# A Nanobody Against a YugN-like Protein, Mutation by Mutation

Target, a YugN-like family protein from an unclassified Bacillus: MKFESYGFNQLTAELNRLDDVMNSHGLVRAEQWDYERVNYDRKFELQEGVFYLRVQGYSVEGDVGSHKAVIKLLVPLLGKHYYPHGLEYGEGEHFPASLIKQCEKTLAAVKAELDEFNGL

Starting binder, a nanobody (a single antibody domain): EVQLQASGGGLVQAGGSLRLSCAASGRLAEGYYIAWFRQAPGKEREFVTAINLLTGRTSYTDSVKGRFTISRDNAKNTVYLEMNSLKPEDTAVYYCATEDPWVWRPPDSEEGYVYWGQGTQVTVSS

Folding the sequences together gives this model.
Amino acid sequence: MKFESYGFNQLTAELNRLDDVMNSHGLVRAEQWDYERVNYDRKFELQEGVFYLRVQGYSVEGDVGSHKAVIKLLVPLLGKHYYPHGLEYGEGEHFPASLIKQCEKTLAAVKAELDEFNGL
Amino acid sequence: EVQLQASGGGLVQAGGSLRLSCAASGRLAEGYYIAWFRQAPGKEREFVTAINLLTGRTSYTDSVKGRFTISRDNAKNTVYLEMNSLKPEDTAVYYCATEDPWVWRPPDSEEGYVYWGQGTQVTVSS
């Protein structure tokens, strides 16, 4: 599932601030770090299964690992963990309505905090 | 969903040139790599080159550096592979592939690519 209406796909942030804001909302930067890309996941363990809210980004200035790197964010994703494929967000995937609402609240809060840092 | 179509293969003499195209239908996500892989008869499929669709960053396997150039045309939703100074060892079926946003691997890792085009045959005669 994609969260296209939350203004993430044009949002930039300095990596230091991005890490702080994301971490305060349970979005943990993944070990799949490289010098170009970042990946933040929040895990949800529900009766219906294991789900991840994922926010991805790439560096437009500086390398990942520099406190001065500027990251451009991509559209946030919600996926369900399936063994052995890992995560799937494909067409027809069903997500609990309470989970969707929680993700929407999380993304709105992240957006608002990042906008404040960017002077918006 | 993403559908990829590789084209532009053919028969060429050693030292010749070819241009492959990878046309995408559907919505490509920003920040993704499109890569070319190749498989010679009796060999494992191997990485050739990749380009990041947003940043334009490229990666090449050592054996093609200086001879092959990957480029993109975002307006046409197409990636090109310009192959120059072709050698008989370049003979293979060439595949284009793109990443899934949930499988984020190094650009030269086959495991990161889940959407694959049909192959196009490149044959380099000596």

Residues are numbered sequentially along each chain as shown. The site on the target is mostly strand surface. Target L77, L78 and L87 offer greasy contacts, target Y52, Y58 and Y89 add aromatic rings, and target R37, R54 and E36 bring charge. Loops at the edge contribute target K2, W33 and L74.

The starting nanobody meets this surface with all three of its binding loops. In CDR1, binder Y33 hydrogen-bonds to target E36 and lies against target R37. In CDR2, binder L54 and T55 touch target Y58, while binder R57 forms a salt bridge with target E36. In CDR3, binder E99 pairs with target R37, and binder W102 covers the leucine patch.

Everything here is computed, not measured: a structure prediction model's score for the interface, rather than a laboratory assay, settles each outcome. Each candidate is compared with the current lead, the best design so far.

## 1. E99->R

The first mutation changes CDR3 residue E99 to arginine, and the predicted effect is negative. The lead stays as it was. Binder E99 forms a salt bridge with target R37; with arginine there, the model settles on no reliable placement. A likely reason is charge: two positive side chains repel where an opposite pair attracted.

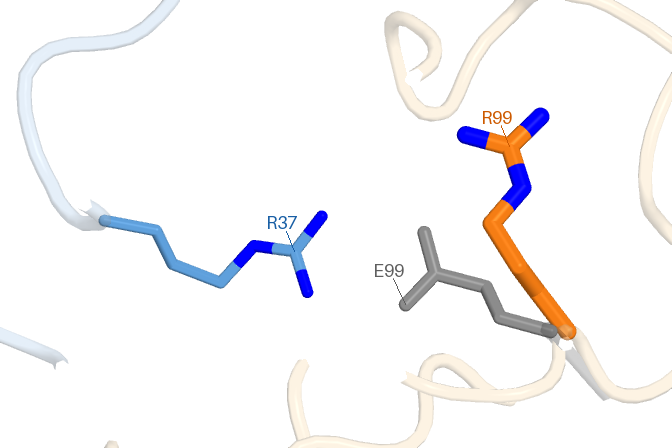
Close-up of E99->R with target R37; the old side chain is gray, the new one orange and the target's residues blue. Each close-up shows one of several predicted models, with close polar atoms joined by dashes; the text follows the consensus of the predictions, so the two can differ.

## 2. R105->Q with P106->K

Two neighbors in CDR3 change together, and the predicted effect is neutral, so the lead is kept. Binder position 105 hydrogen-bonds to target R37 through its backbone, and glutamine preserves that bond. Binder K106 gains contact with target W33, where proline made almost none. That added contact brings no visible gain.

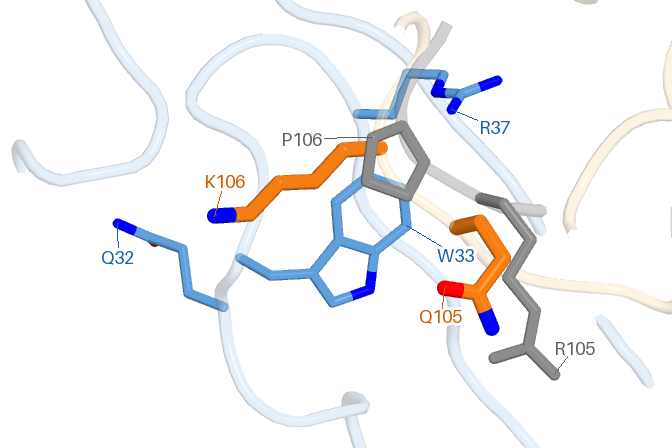
Close-up of R105->Q and P106->K with target Q32, W33 and R37.

## 3. E30->D with D100->E

This candidate shortens one acid in CDR1 and lengthens another in CDR3. No real change is predicted, and the lead stays. Both positions sit at the margin: binder E30 only grazes target K72 and L74, and binder D100 only grazes target Y89. Binder P101 loses its contact with target L77, yet the score hardly moves. Swapping one acid for another probably matters little where contact is this thin.

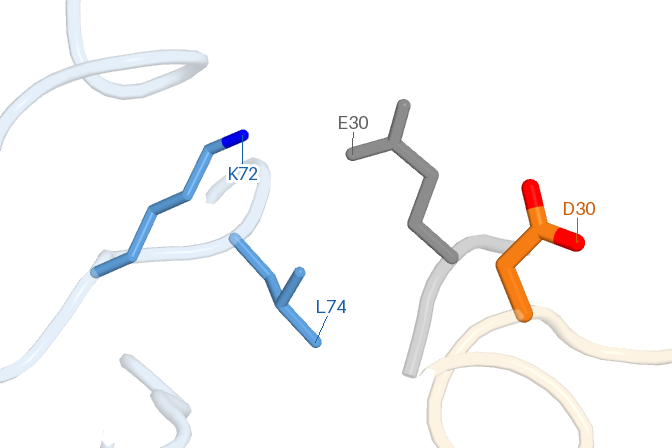
Close-up of E30->D with target K72 and L74.

## 4. W102->F with R105->G

Here the large CDR3 tryptophan becomes phenylalanine and R105 becomes glycine. The predicted effect is neutral, and the lead is unchanged. Binder F102 touches the same target residues as W102 did: R54, L77, L78, G79, L87 and Y89. The backbone bonds from binder 102 to target R54 and from binder 105 to target R37 also survive. Phenylalanine is smaller but still aromatic and greasy, which may be enough here.

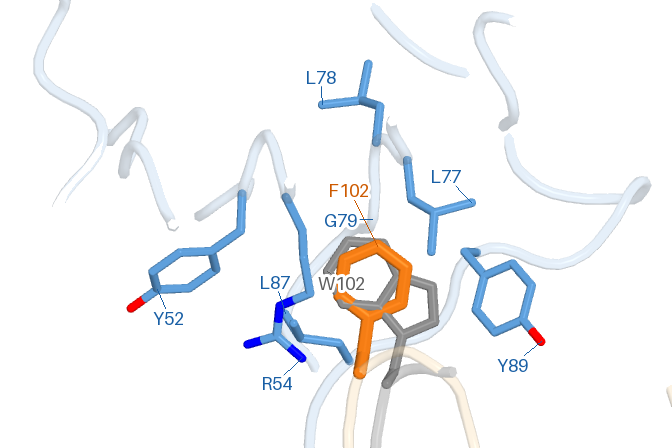
Close-up of W102->F with target Y52, R54, L77, L78, G79, L87 and Y89.

## 5. Y33->W with D100->E

With CDR1 residue Y33 changed to tryptophan and D100 to glutamate, the predicted effect is negative. The lead is not replaced. Binder Y33 hydrogen-bonds to target E36 and rests on target R37, but the new model gives no dependable pose to compare. D100->E also appeared in the neutral third candidate, so suspicion falls on Y33->W, though no candidate tests it alone. Tryptophan is bulkier and lacks tyrosine's hydroxyl.

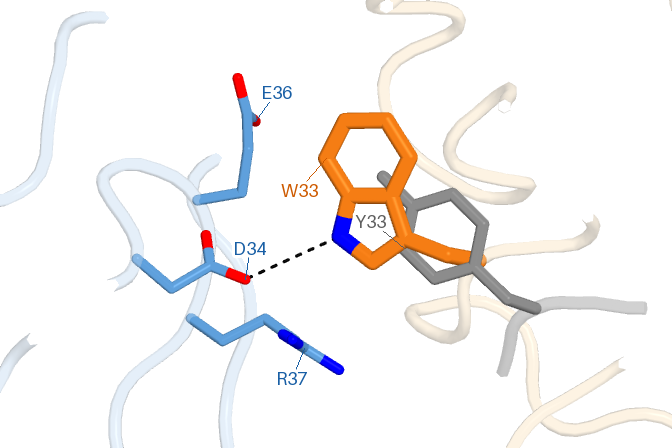
Close-up of Y33->W with target D34, E36 and R37.

## 6. L54->M with W104->H

One mutation falls in CDR2 and one in CDR3, and together their predicted effect is negative. The lead carries on unchanged. Binder L54 contacts target Y58, and binder W104 lies over target R37 and Q56. Neither replacement is placed with confidence. Histidine is smaller and more polar than tryptophan, which may cost contact, but the pair cannot tell us which mutation does the harm.

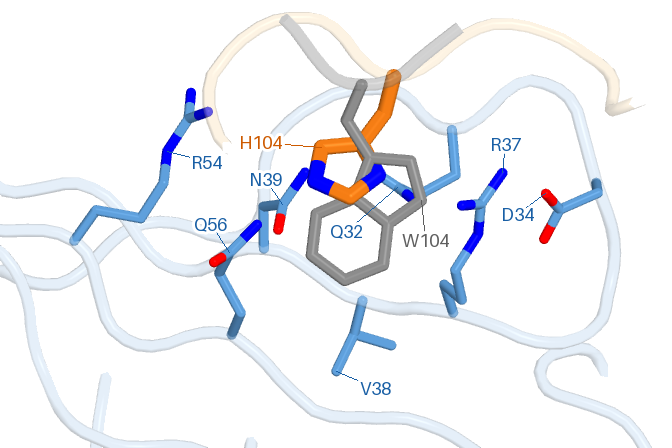
Close-up of W104->H with target Q32, D34, R37, V38, N39, R54 and Q56.

## 7. P101->W

A lone mutation puts tryptophan next to W102 in CDR3, and the predicted effect is neutral. The lead remains. The pose shifts: binder W101 now reaches target R54, L77, L87 and Y89, while binder W102 loses target L77 and L78, and binder R105 loses its backbone bond to target R37. The new contacts seem to be paid for with old ones.

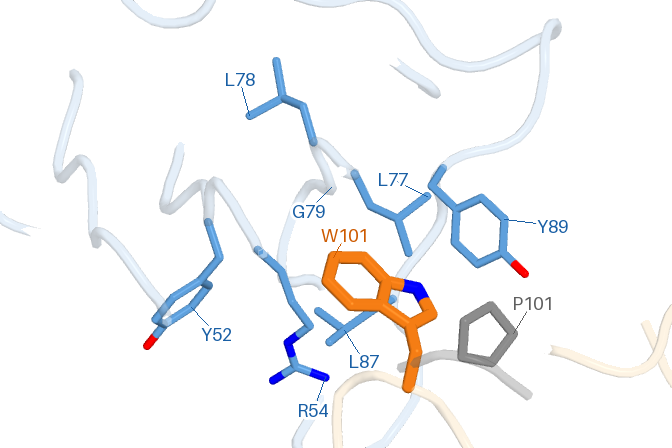
Close-up of P101->W with target Y52, R54, L77, L78, G79, L87 and Y89.

## 8. Y32->G

In CDR1, tyrosine 32 is cut back to glycine, and the predicted effect is positive. This candidate becomes the current lead. Binder Y32 did little, only grazing target Q56. Once it is gone, the backbone of neighboring binder G31 bonds to target R37, and binder E30 settles against target L74. Removing a bulky side chain may give the loop room to sit closer.

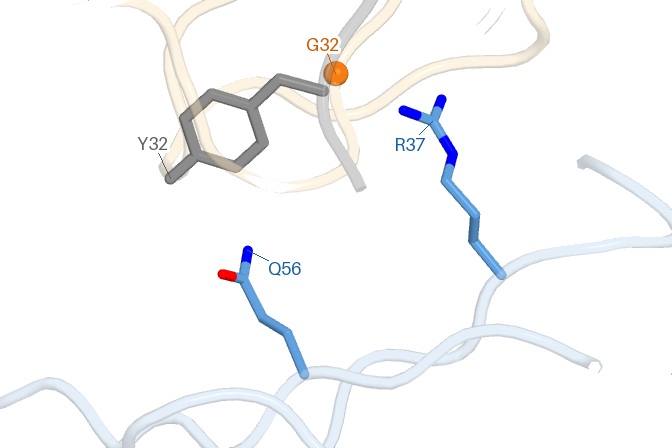
Close-up of Y32->G with target R37 and Q56.

## 9. W102->L with R105->W

Leucine replaces W102 and tryptophan replaces R105; the predicted effect is strongly negative. The lead stays. In it, binder W102 spans target Y52, R54, L77, L78, G79, L87 and Y89, while binder R105 touches target W33. The changed design has no trustworthy pose. Leucine is greasy but has no aromatic ring and covers less surface, a plausible weakness, although R105->W may share the blame.

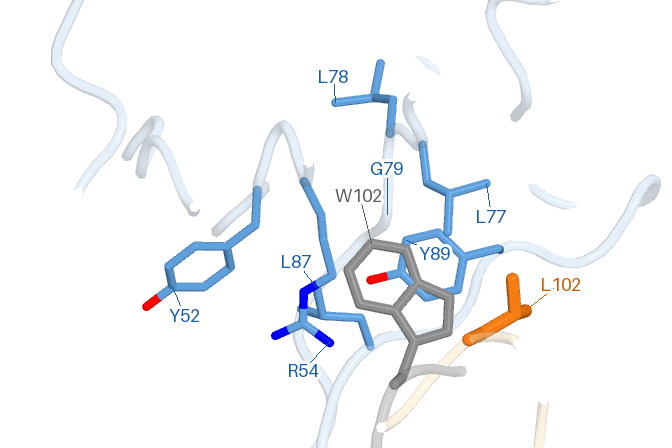
Close-up of W102->L with target Y52, R54, L77, L78, G79, L87 and Y89.

## 10. G31->A

Adding a single methyl group at CDR1 position 31 has a neutral predicted effect, so the lead is retained. The contact that matters here, a backbone hydrogen bond to target R37, is the same with alanine. Since the side chain takes no part in that bond, a small addition is probably tolerated.

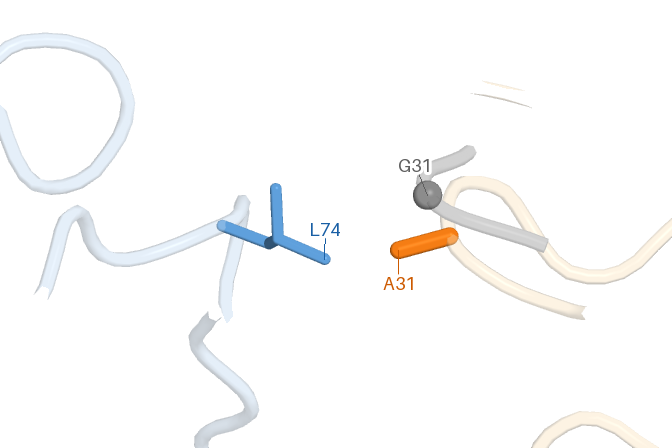
Close-up of G31->A with target L74.

## 11. L54->K with R105->L

CDR2 leucine 54 becomes lysine and CDR3 arginine 105 becomes leucine. The predicted effect is negative, and the lead holds. Binder L54 touches target Y58; binder R105 touches target W33 and bonds to target R37 through its backbone. Neither new side chain is confidently placed. A charged lysine seems a poor substitute for leucine against an aromatic ring, but the two mutations are not separated.

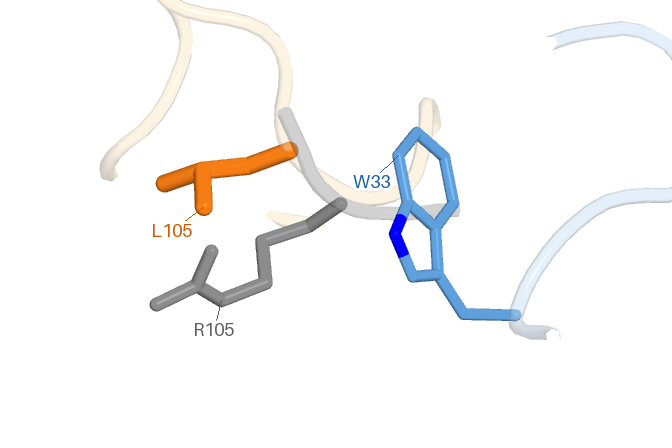
Close-up of R105->L with target W33.

## 12. R27->D with D100->S

This pair reverses a charge in CDR1 and removes one in CDR3, and the predicted effect is positive. It becomes the new lead. In the previous lead, binder R27 sat near target K2, positive beside positive. Binder D27 instead forms a salt bridge with target K2, though it also lies near the like-charged target E91. Binder position 100 has no steady contact before or after, so the contacts point to R27->D, without proving it. Binder E30 also gains a bond to the backbone of target V75, and binder W104 reaches target N39.

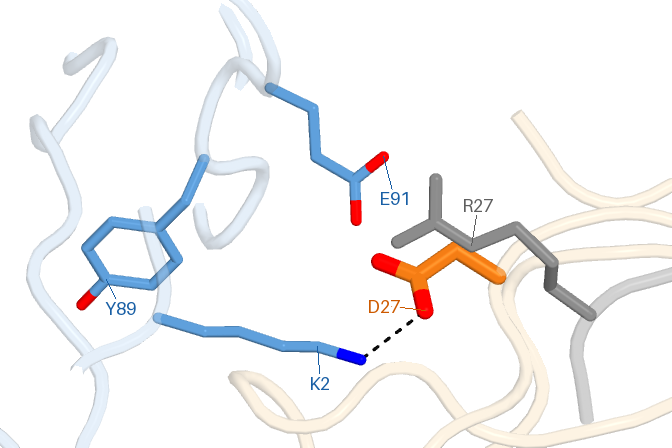
Close-up of R27->D with target K2, Y89 and E91.

## 13. G32->T with L54->I

Threonine goes in at CDR1 position 32 and isoleucine at CDR2 position 54, with a neutral predicted effect. The lead does not change. Binder I54 keeps the contact with target Y58, and binder position 32 still only grazes target R37. Isoleucine matches leucine in size and greasiness, which fits the lack of change.

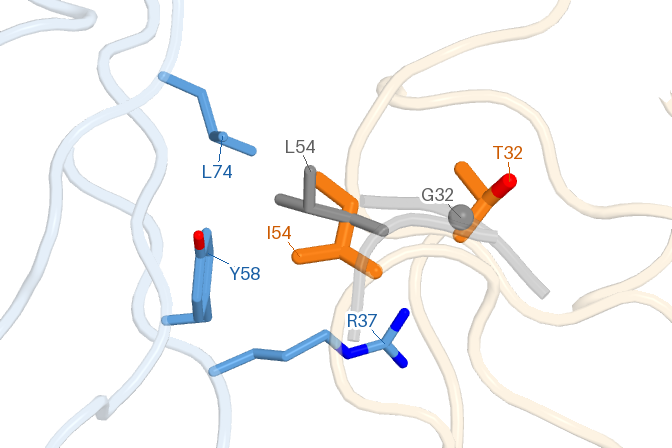
Close-up of G32->T and L54->I with target R37, Y58 and L74.

## 14. E30->W with W104->F

Tryptophan enters CDR1 at position 30 while W104 in CDR3 shrinks to phenylalanine. The predicted effect is negative, leaving the lead in place. Binder W30 still touches target L74 but loses the side-chain bond to the backbone of target V75. Binder F104 keeps target W33, R37 and N39 but gives up Q56. Binder N52 gains a bond to target E36, evidently not enough to compensate. Either loss could matter.

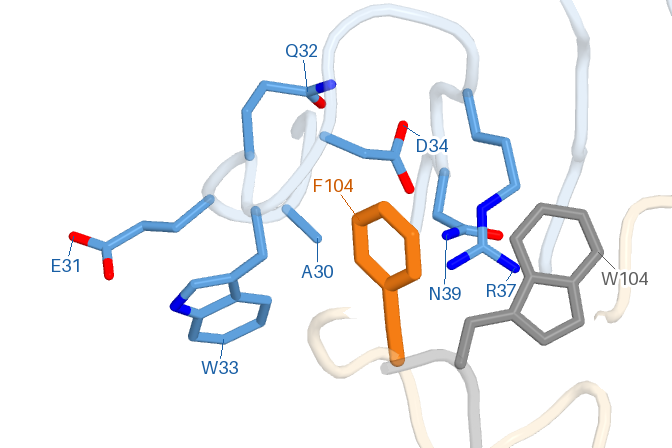
Close-up of W104->F with target A30, E31, Q32, W33, D34, R37 and N39.

## 15. N52->L

A greasy leucine replaces asparagine 52 in CDR2, and the predicted effect is neutral. The lead is kept. Binder L52 now rests on target E36 and R37, and binder L54 reaches target L74. Against that, binder Y33 loses its hydrogen bond to target E36, and binder R105 loses its backbone bond to target R37. Gains and losses appear to cancel.

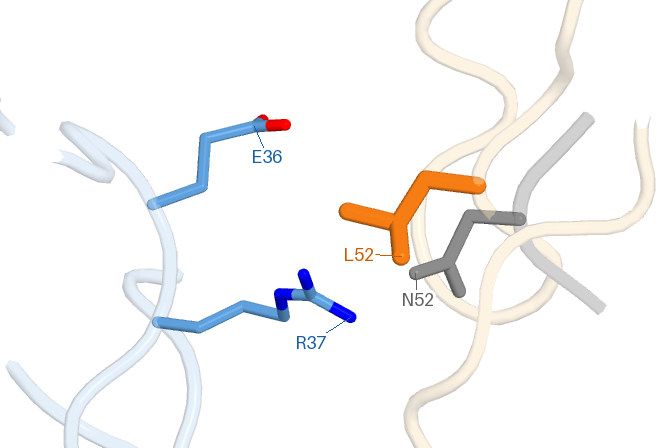
Close-up of N52->L with target E36 and R37.

## 16. P101->Y with P106->G

Two CDR3 prolines are replaced, one by tyrosine and one by glycine, and the predicted effect is positive. This is the new lead. Binder Y101 hydrogen-bonds to target K2 and touches target K2, L77 and Y89, while keeping its backbone bonds to target R54 and Q56. Tyrosine can combine ring contact with a polar bond, a likely advantage beside lysine. Binder G106 gives up most of its contact with target W33, which binder R105 now covers. Two bonds also disappear: binder E30 to target V75, and binder R105's backbone to target R37. The share owed to P106->G is unknown.

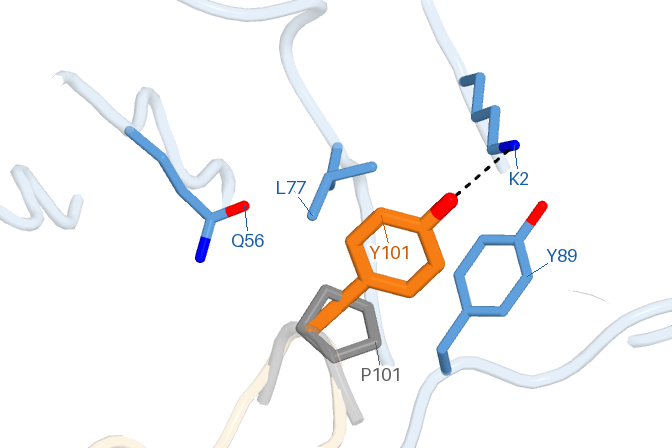
Close-up of P101->Y with target K2, Q56, L77 and Y89.

## 17. R105->N

Arginine 105 in CDR3 is shortened to asparagine, and the predicted effect is negative. The lead stands. Binder R105 lies against target W33, whereas binder N105 only grazes it. The shorter side chain probably cannot cover the ring as well. Glutamine and glycine were neutral here earlier, but in a design where this position's backbone still bonded to target R37.

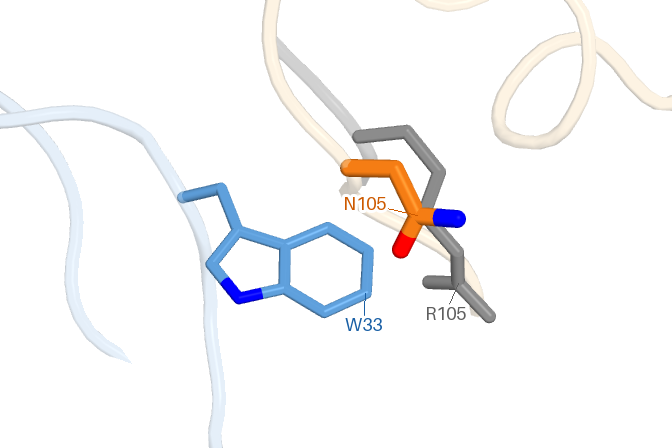
Close-up of R105->N with target W33.

## The Final Design

The overall best is the lead from candidate 16, carrying R27->D, Y32->G, D100->S, P101->Y and P106->G. Against the starting nanobody, its combined predicted effect is strongly positive, and its modelled interface is confident.

Final binder: EVQLQASGGGLVQAGGSLRLSCAASGDLAEGGYIAWFRQAPGKEREFVTAINLLTGRTSYTDSVKGRFTISRDNAKNTVYLEMNSLKPEDTAVYYCATESYWVWRGPDSEEGYVYWGQGTQVTVSS

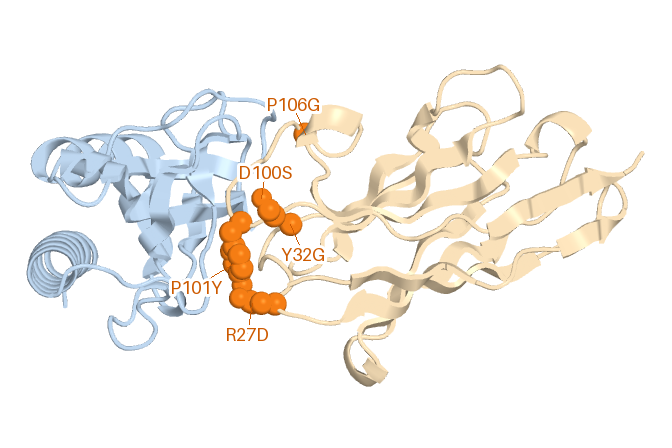
The whole final complex, with the target pale blue, the binder pale orange, and the side chains that differ from the start shown as orange spheres.

## What This Target Wants From a Binder

The predictions favor a broad aromatic side chain at binder 102, over target L77, L78 and L87. Tryptophan serves, and phenylalanine looked equivalent in a pair; leucine appeared only in a strongly negative pair.

Charge should be complementary. An acid at binder 99 suits target R37, and arginine there is unfavorable on its own. An acid at binder 27 suits target K2, with some doubt because D100->S came along. Binder R57 pairs with target E36 throughout but was never varied.

Tyrosine at binder 101 is favored near target K2, L77 and Y89, though it arrived with P106->G; tryptophan there was neutral. Tyrosine at binder 33 and tryptophan at binder 104 are best kept, since their replacements occurred only in negative pairs. At binder 54, leucine or isoleucine fits against target Y58, while methionine and lysine remain doubtful.

Small residues suit binder 31 and 32: glycine at 32 improved on tyrosine. In the final design, binder 105 should keep arginine over target W33. The broad caution is to avoid matching charges face to face, and to avoid trading an established contact for a new one of no greater value.